# Nanobody variants against a bacterial MarR family protein

Target, a bacterial MarR family protein: MSGRFRYRRVYDDASSADEARVLVDRVWPRGVRKEELDLTEWLREVAPSTELRQWYSHQPEKFAEFRRRYRAQLRAPDRRRAVEHLDELARRGDVVLLTATRDADHSQAAVLAEWLNERQP

Starting nanobody, numbered sequentially along its chain: EVQLVESGGGVVQPGGSLRLSCAASGFTFSDYVMYWYRQAAGIERELIASITLVGRALYVDSVKGRFTISRDNSENTMYLQMNSLRAEDTGLYYCAARENPGSISDTYWGQGTLVTVSS

Modelled complex:
Amino acid sequence: MSGRFRYRRVYDDASSADEARVLVDRVWPRGVRKEELDLTEWLREVAPSTELRQWYSHQPEKFAEFRRRYRAQLRAPDRRRAVEHLDELARRGDVVLLTATRDADHSQAAVLAEWLNERQP
Amino acid sequence: EVQLVESGGGVVQPGGSLRLSCAASGFTFSDYVMYWYRQAAGIERELIASITLVGRALYVDSVKGRFTISRDNSENTMYLQMNSLRAEDTGLYYCAARENPGSISDTYWGQGTLVTVSS
């Protein structure tokens, strides 16, 4: 069963007018004007901690451990408001989580989409 | 000081129309994503429509095709045209603003305007 959350790189062509477009990077994508993204939200509060992001450094061999640690962070009280907001958007329709990360399949956006879809009925 | 002031609420029969306004002051309106929320009695406030900095609108399914959100940056005002109103549309309607880029915790809220359908 496909969930309401998908993920995509900000640099790939995104054409659907009916989906919420939520940037989930902590830092703004290099070389992108905000008009070009047409974001519904920049929800940087849901991103991995700076410590976890630096430890991971986008090294795919660390992805399994990164996924485990990031999922634990998503359950923490300081993420509750951001997670609730994402759930609110999903009640409205499909949500695409956007990231500047080169390998989106091994990104926080991929982990987040998976985790949020697991929580939906 | 930031202010969002909703107006245009009232009592209307099912099938009728209302136009809500949200007048904004105290911030650079064109830098903000604007939102309409509604709250029925005993229910948590729900997001029903949003409009981005460049004018792209998103709606919940229950209002799509009936409600139209718009903004006029020269007048610092957002609107919600509500057509084909139904009893379930009854509630307190709030506007909200969030700077983009910005933080979800920095959302500005209006006081709300009451819409009553067929009471």

All structures and binding outcomes here are computed predictions, with no measurements behind them.

## The CDR1 and CDR3 margins

The first mutant carries D31E in CDR1, where Asp31 forms a salt bridge with target Lys34. Predicted binding is unchanged, and the starting design remains the running best. Glu31 finds no steady partner, which suggests that the bridge contributes little.

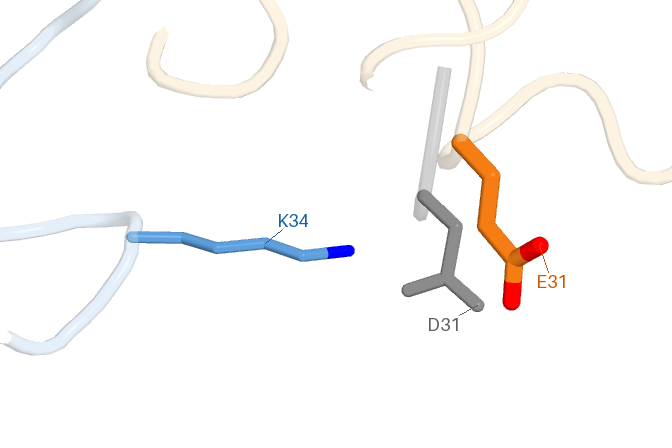
D31E and target Lys34, with the old side chain in gray, the new one in orange and the target in blue. Dashes in these pictures mark polar contacts in a single prediction; a bond that most other predictions lack is treated as absent in the text.

G102M adds a side chain to a CDR3 glycine that grazes target Trp42, Arg44 and Glu45. The mutant matches the running best in silico and is not kept. Met102 only brushes Trp42, apparently gaining no useful packing.

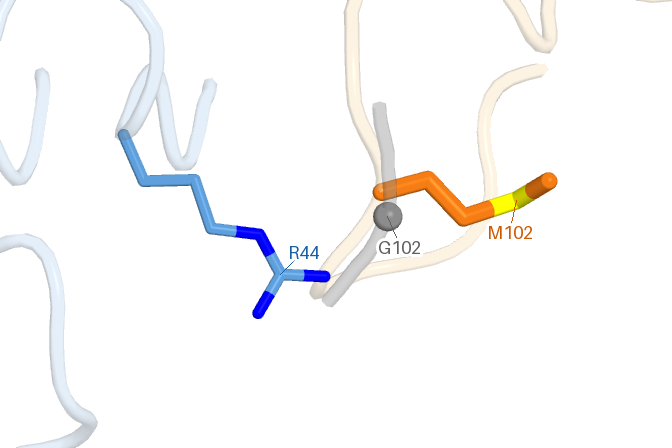
G102M with target Arg44.

## The CDR2 arginine

R56D reverses the charge of Arg56, which forms a salt bridge with target Asp38, hydrogen-bonds to the Glu19 and Asp38 backbones, and lies against Arg21 despite their like charges. Predicted binding is reduced. No reliable pose emerges, plausibly because aspartate cannot donate those hydrogen bonds and would repel Asp38.

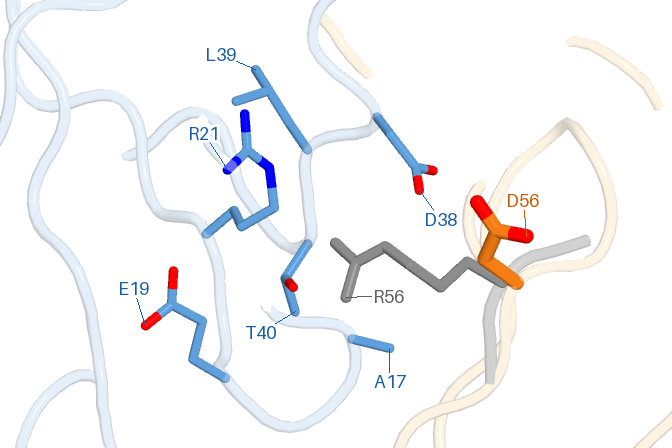
R56D laid onto the earlier pose, with target Glu19, Arg21 and Asp38.

R56K puts a different positive group into the same network. The modelled interaction gets weaker, and the binder's placement is uncertain. Charge alone seems insufficient: arginine's flat guanidinium group can span several acceptors in a way that lysine's amine cannot.

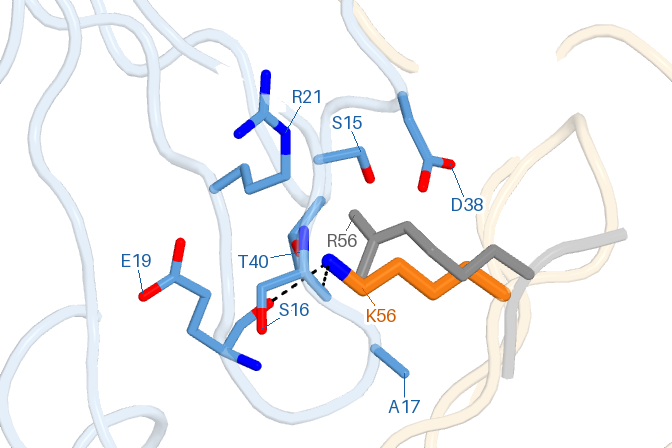
R56K with target Glu19, Arg21 and Asp38.

## CDR3 along the target's Glu41 loop

N100L replaces an asparagine in glancing contact with target Lys34, Leu39, Thr40 and Trp42. Predicted binding is improved, and this mutant becomes the running best. Leu100 rests against target Leu39 and Glu41, its backbone hydrogen-bonds to Lys34, and binder Arg98 gains packing against Glu41. A nonpolar side chain probably seats the loop more snugly.

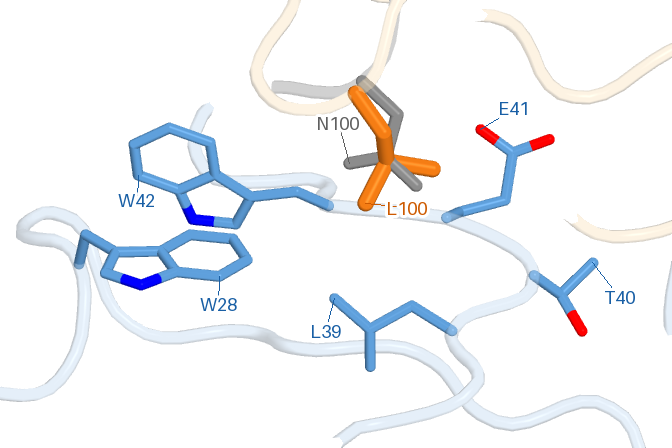
N100L with target Leu39, Thr40, Glu41 and Trp42.

The next mutant combines R98G and G102N. Arg98 forms a salt bridge with target Glu41 and a hydrogen bond with His85, while Gly102 skims Trp42 and Arg44. The pair greatly underperforms in silico and yields no dependable pose. Loss of the arginine's bonds is a likely cause, although the two effects cannot be separated.

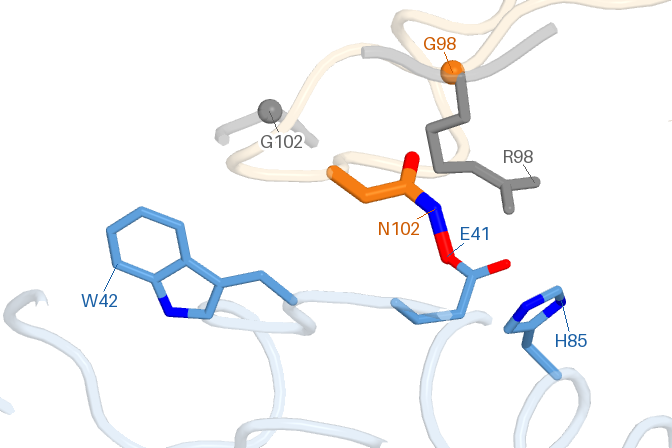
R98G and G102N with target Glu41, Trp42 and His85.

## The CDR2 tip and the CDR3 flank

V54R and R56I together alter Val54, which lies against target Glu35 and Asp38, and Arg56, which bonds to Glu19 and Asp38. Predicted binding is far weaker. The complex cannot be modelled with confidence, but an arginine at position 54 apparently does not stand in for the one at 56.

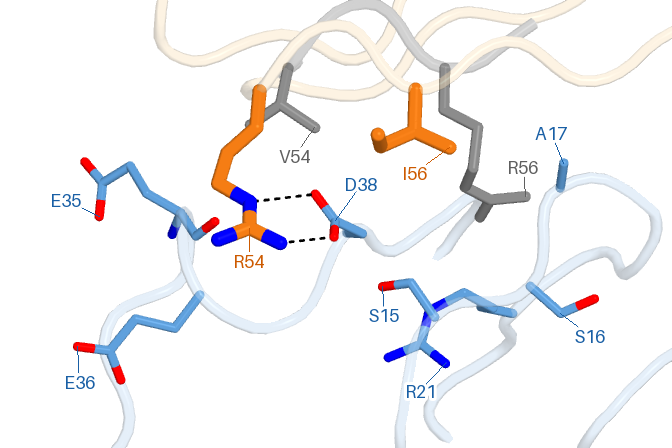
V54R and R56I with target Arg21, Glu35 and Asp38.

L53V shortens a leucine that leans on target Lys34. The replacement is expected to hurt. Val53 meets target Glu35 instead, while binder Tyr37 and Arg98 lose their hydrogen bonds to target Glu88 and His85, and binder Ile104 leaves target Ala82. These distant losses suggest a shift in how the nanobody sits.

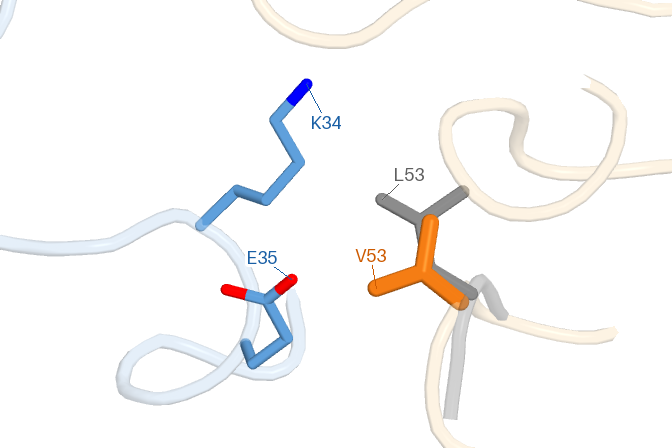
L53V with target Lys34 and Glu35.

V54Y is paired with S105E. Val54 contacts target Glu35 and Asp38, whereas Ser105 scarcely reaches Arg81. The modelled interaction gets stronger, and both replacements join the running best. Tyr54 extends the packing to target Lys34, and Glu105 forms a salt bridge with Arg81. Either could offset the accompanying losses: binder Asp31 and Leu53 release Lys34, and Arg98 packs less against target Glu41.

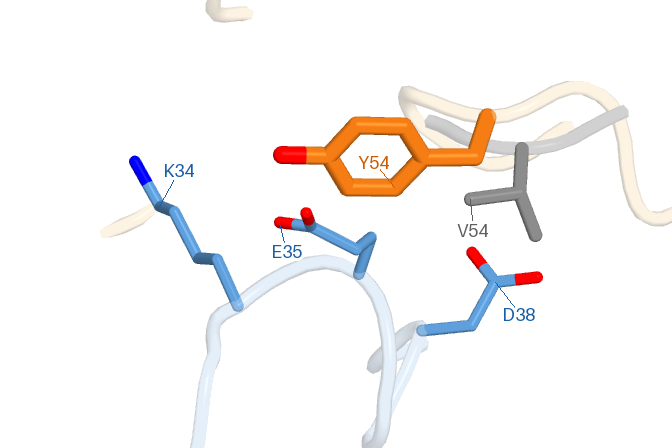
V54Y with target Lys34, Glu35 and Asp38.

## CDR3 between the target's loop and helix

L100T places a smaller, polar residue where Leu100 packs against target Leu39, Glu41 and Trp42 and bonds through its backbone to Lys34. Predicted binding is reduced. Thr100 makes only marginal contacts, much as asparagine does, so this position seems to need leucine's nonpolar bulk.

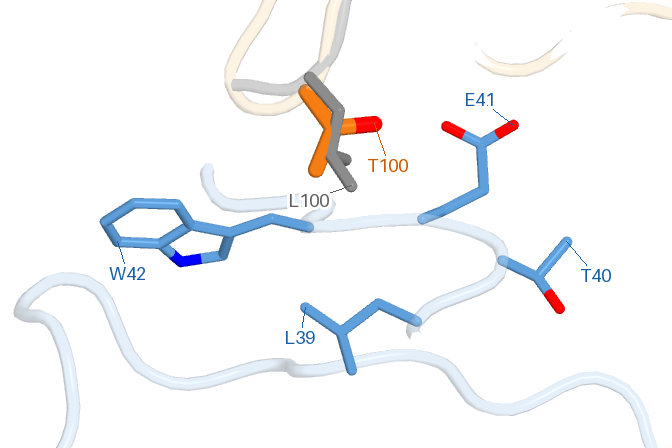
L100T with target Leu39, Thr40, Glu41 and Trp42.

R98Q removes the charge from the arginine that links target Glu41 and His85. The modelled interaction gets much weaker, with no trustworthy pose. Shorter, neutral glutamine cannot form the salt bridge, which points to Arg98 as an anchor.

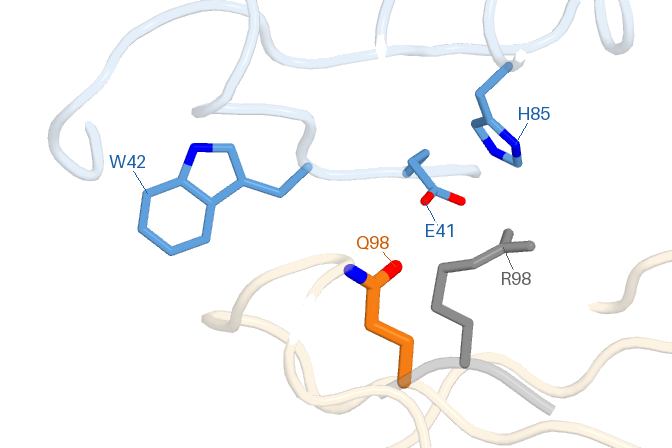
R98Q with target Glu41, Trp42 and His85.

E105S restores serine in place of the glutamate paired with target Arg81. Predicted binding is essentially unchanged, so the running best keeps Glu105. Ser105 hardly meets Arg81, and binder Arg98 loses its hydrogen bond to target His85. Neither link appears essential, and Tyr54 probably accounts for most of the earlier double mutant's gain.

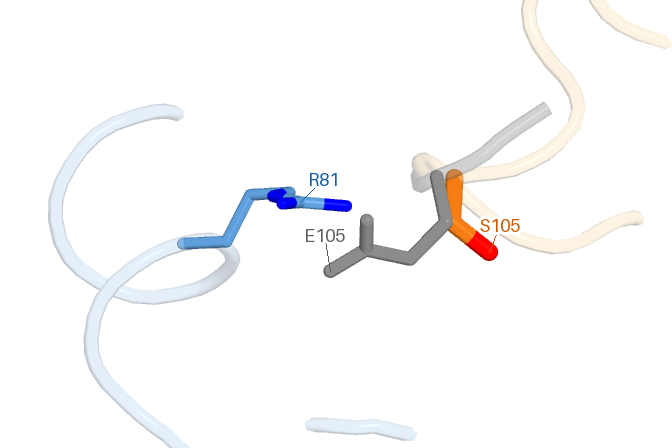
E105S with target Arg81.

## Contacts along target Lys34 to Trp42

Y54R exchanges the tyrosine lying across target Lys34, Glu35 and Asp38 for a positive residue. This mutant underperforms in silico. Arg54 packs against both acids and hydrogen-bonds to the Glu35 backbone but leaves Lys34, which binder Asp31 and Leu53 regain. Broad aromatic packing seems to matter more here than complementary charge.

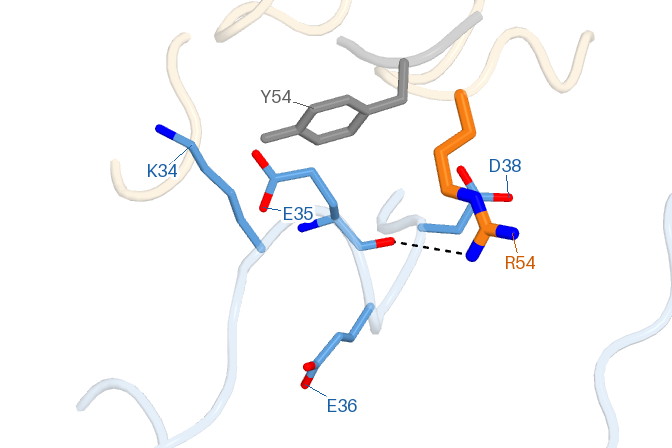
Y54R with target Lys34, Glu35 and Asp38.

R98K and G102Y change the arginine bonded to target Glu41 and His85 and the glycine that grazes Trp42 and Glu45. Predicted binding is weaker. Lys98 keeps a hydrogen bond to His85 but lacks the salt bridge. Tyr102 packs against target Glu41 and Leu43 and makes a backbone hydrogen bond with Trp42, while binder Leu100 loses its hold on Lys34, Leu39 and Trp42. The missing bridge, a displaced loop or both could be responsible.

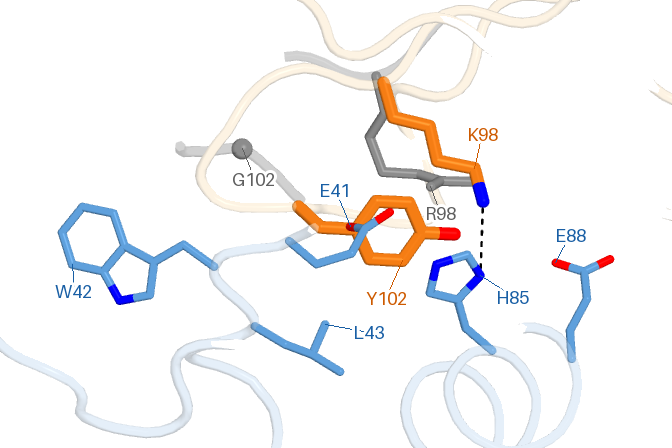
R98K and G102Y with target Glu41, Trp42, Leu43 and His85.

T52Y enlarges a threonine that sits against target Asp38 and hydrogen-bonds to it. Predicted binding is sharply reduced. No reliable pose is found, perhaps because the ring cannot fit where a small hydroxyl-bearing side chain does.

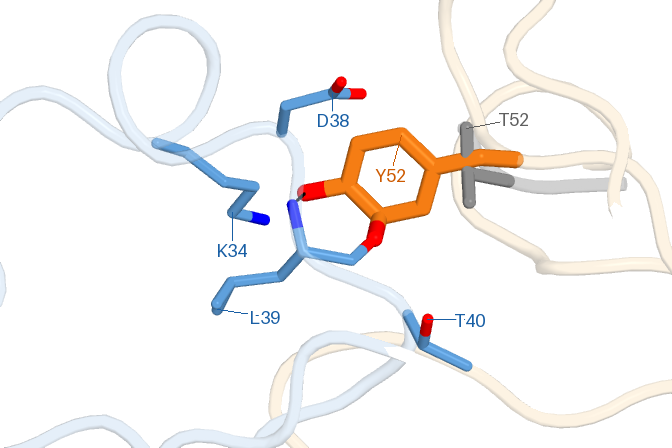
T52Y with target Lys34, Asp38, Leu39 and Thr40.

R56V puts a short, nonpolar residue in place of Arg56, which here bonds to target Glu19, Asp38 and Thr40 and lies against Arg21. The replacement is expected to hurt severely. The pose is unresolved, and valine's lack of both reach and side-chain hydrogen-bond donors is the likely reason.

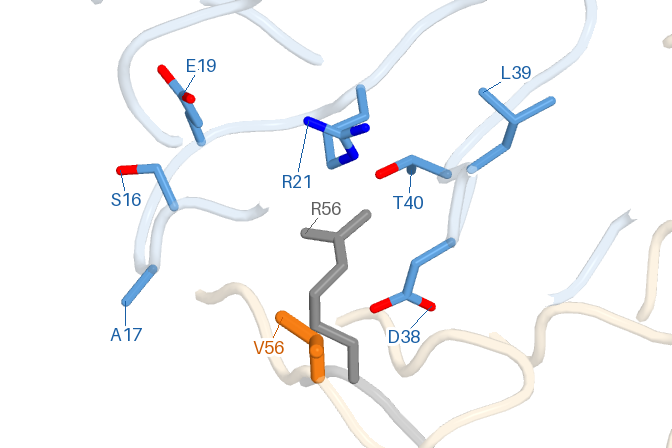
R56V with target Glu19, Arg21, Asp38 and Thr40.

## The target's helix and Glu19 loop

I104D introduces a negative charge where Ile104 rests on target Arg81 and His85. The mutant outperforms the running best in silico and takes its place. Asp104 itself only brushes Arg81. Binder Tyr35 and Arg98 gain packing against target His85, as does Pro101 against target Arg44, while hydrogen bonds from binder Leu100 and Ser103 are lost, along with the packing of Glu105. CDR3 may settle differently, but the contacts do not clearly explain the gain.

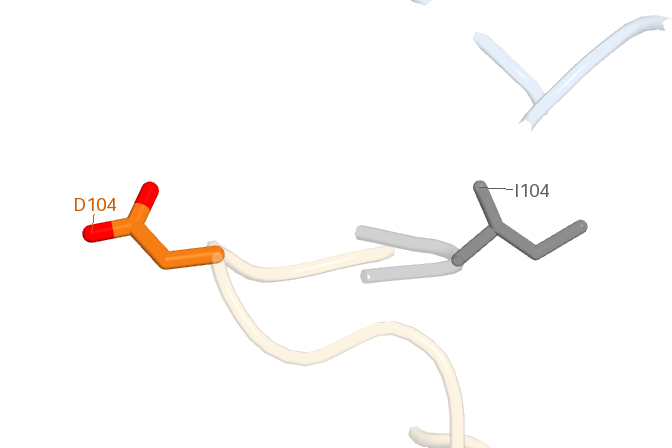
I104D, with the old binder laid onto the new pose and no target residue close enough to draw.

R56I is combined with Y59F. Arg56 now hydrogen-bonds to the target's Glu19 backbone and lies against Arg21, while Tyr59 just reaches Arg92. The modelled interaction gets far weaker, and the binder has no well-defined placement. The other mutants at position 56 suggest that losing arginine is the cause, though Y59F is not tested alone.

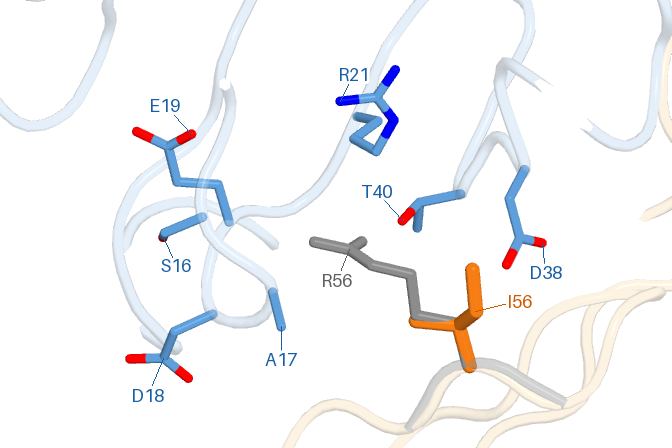
R56I laid onto the earlier pose, with target Glu19, Arg21 and Asp38.

## The whole interface

The overall best design carries V54Y, N100L, I104D and S105E. Its predicted binding is far stronger than that of the starting nanobody, and its interface is modelled with confidence.

Final sequence: EVQLVESGGGVVQPGGSLRLSCAASGFTFSDYVMYWYRQAAGIERELIASITLYGRALYVDSVKGRFTISRDNSENTMYLQMNSLRAEDTGLYYCAARELPGSDEDTYWGQGTLVTVSS

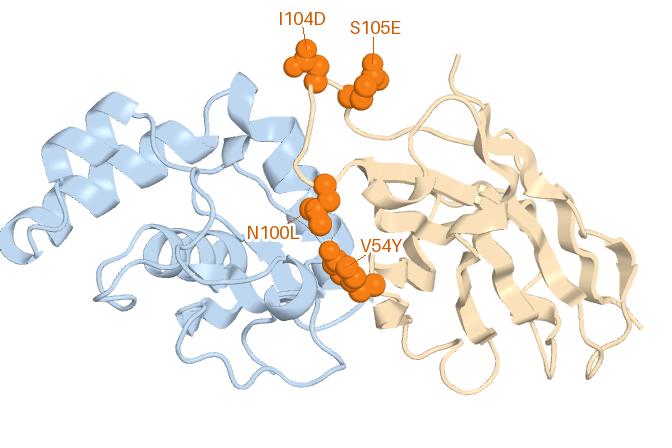
The final complex, with the target in pale blue, the binder in pale orange and side chains that differ from the start as orange spheres.

The predictions favor a binder anchored by two arginines: Arg56 beside target Glu19, Arg21 and Asp38, and Arg98 paired with target Glu41. Around them, they favor a small hydrogen-bonding residue at position 52 for target Asp38, an aromatic ring at 54 across Lys34, Glu35 and Asp38, and leucine at both 53 and 100, the latter against target Leu39 and Glu41. Aspartate is preferred to isoleucine at 104, possibly for indirect reasons, while positions 31, 102 and 105 tolerate the single replacements tried. Binder Tyr35, Tyr37, Leu47, Leu58 and Val60 cover the target helix at His85, Glu88 and Arg92, but their preferences are untested.

The changes to avoid, according to the predictions, are replacing either arginine (even with lysine, at least at 56), adding bulk at 52, shortening either leucine at 53 or 100, and trading the ring at 54 for a positive charge.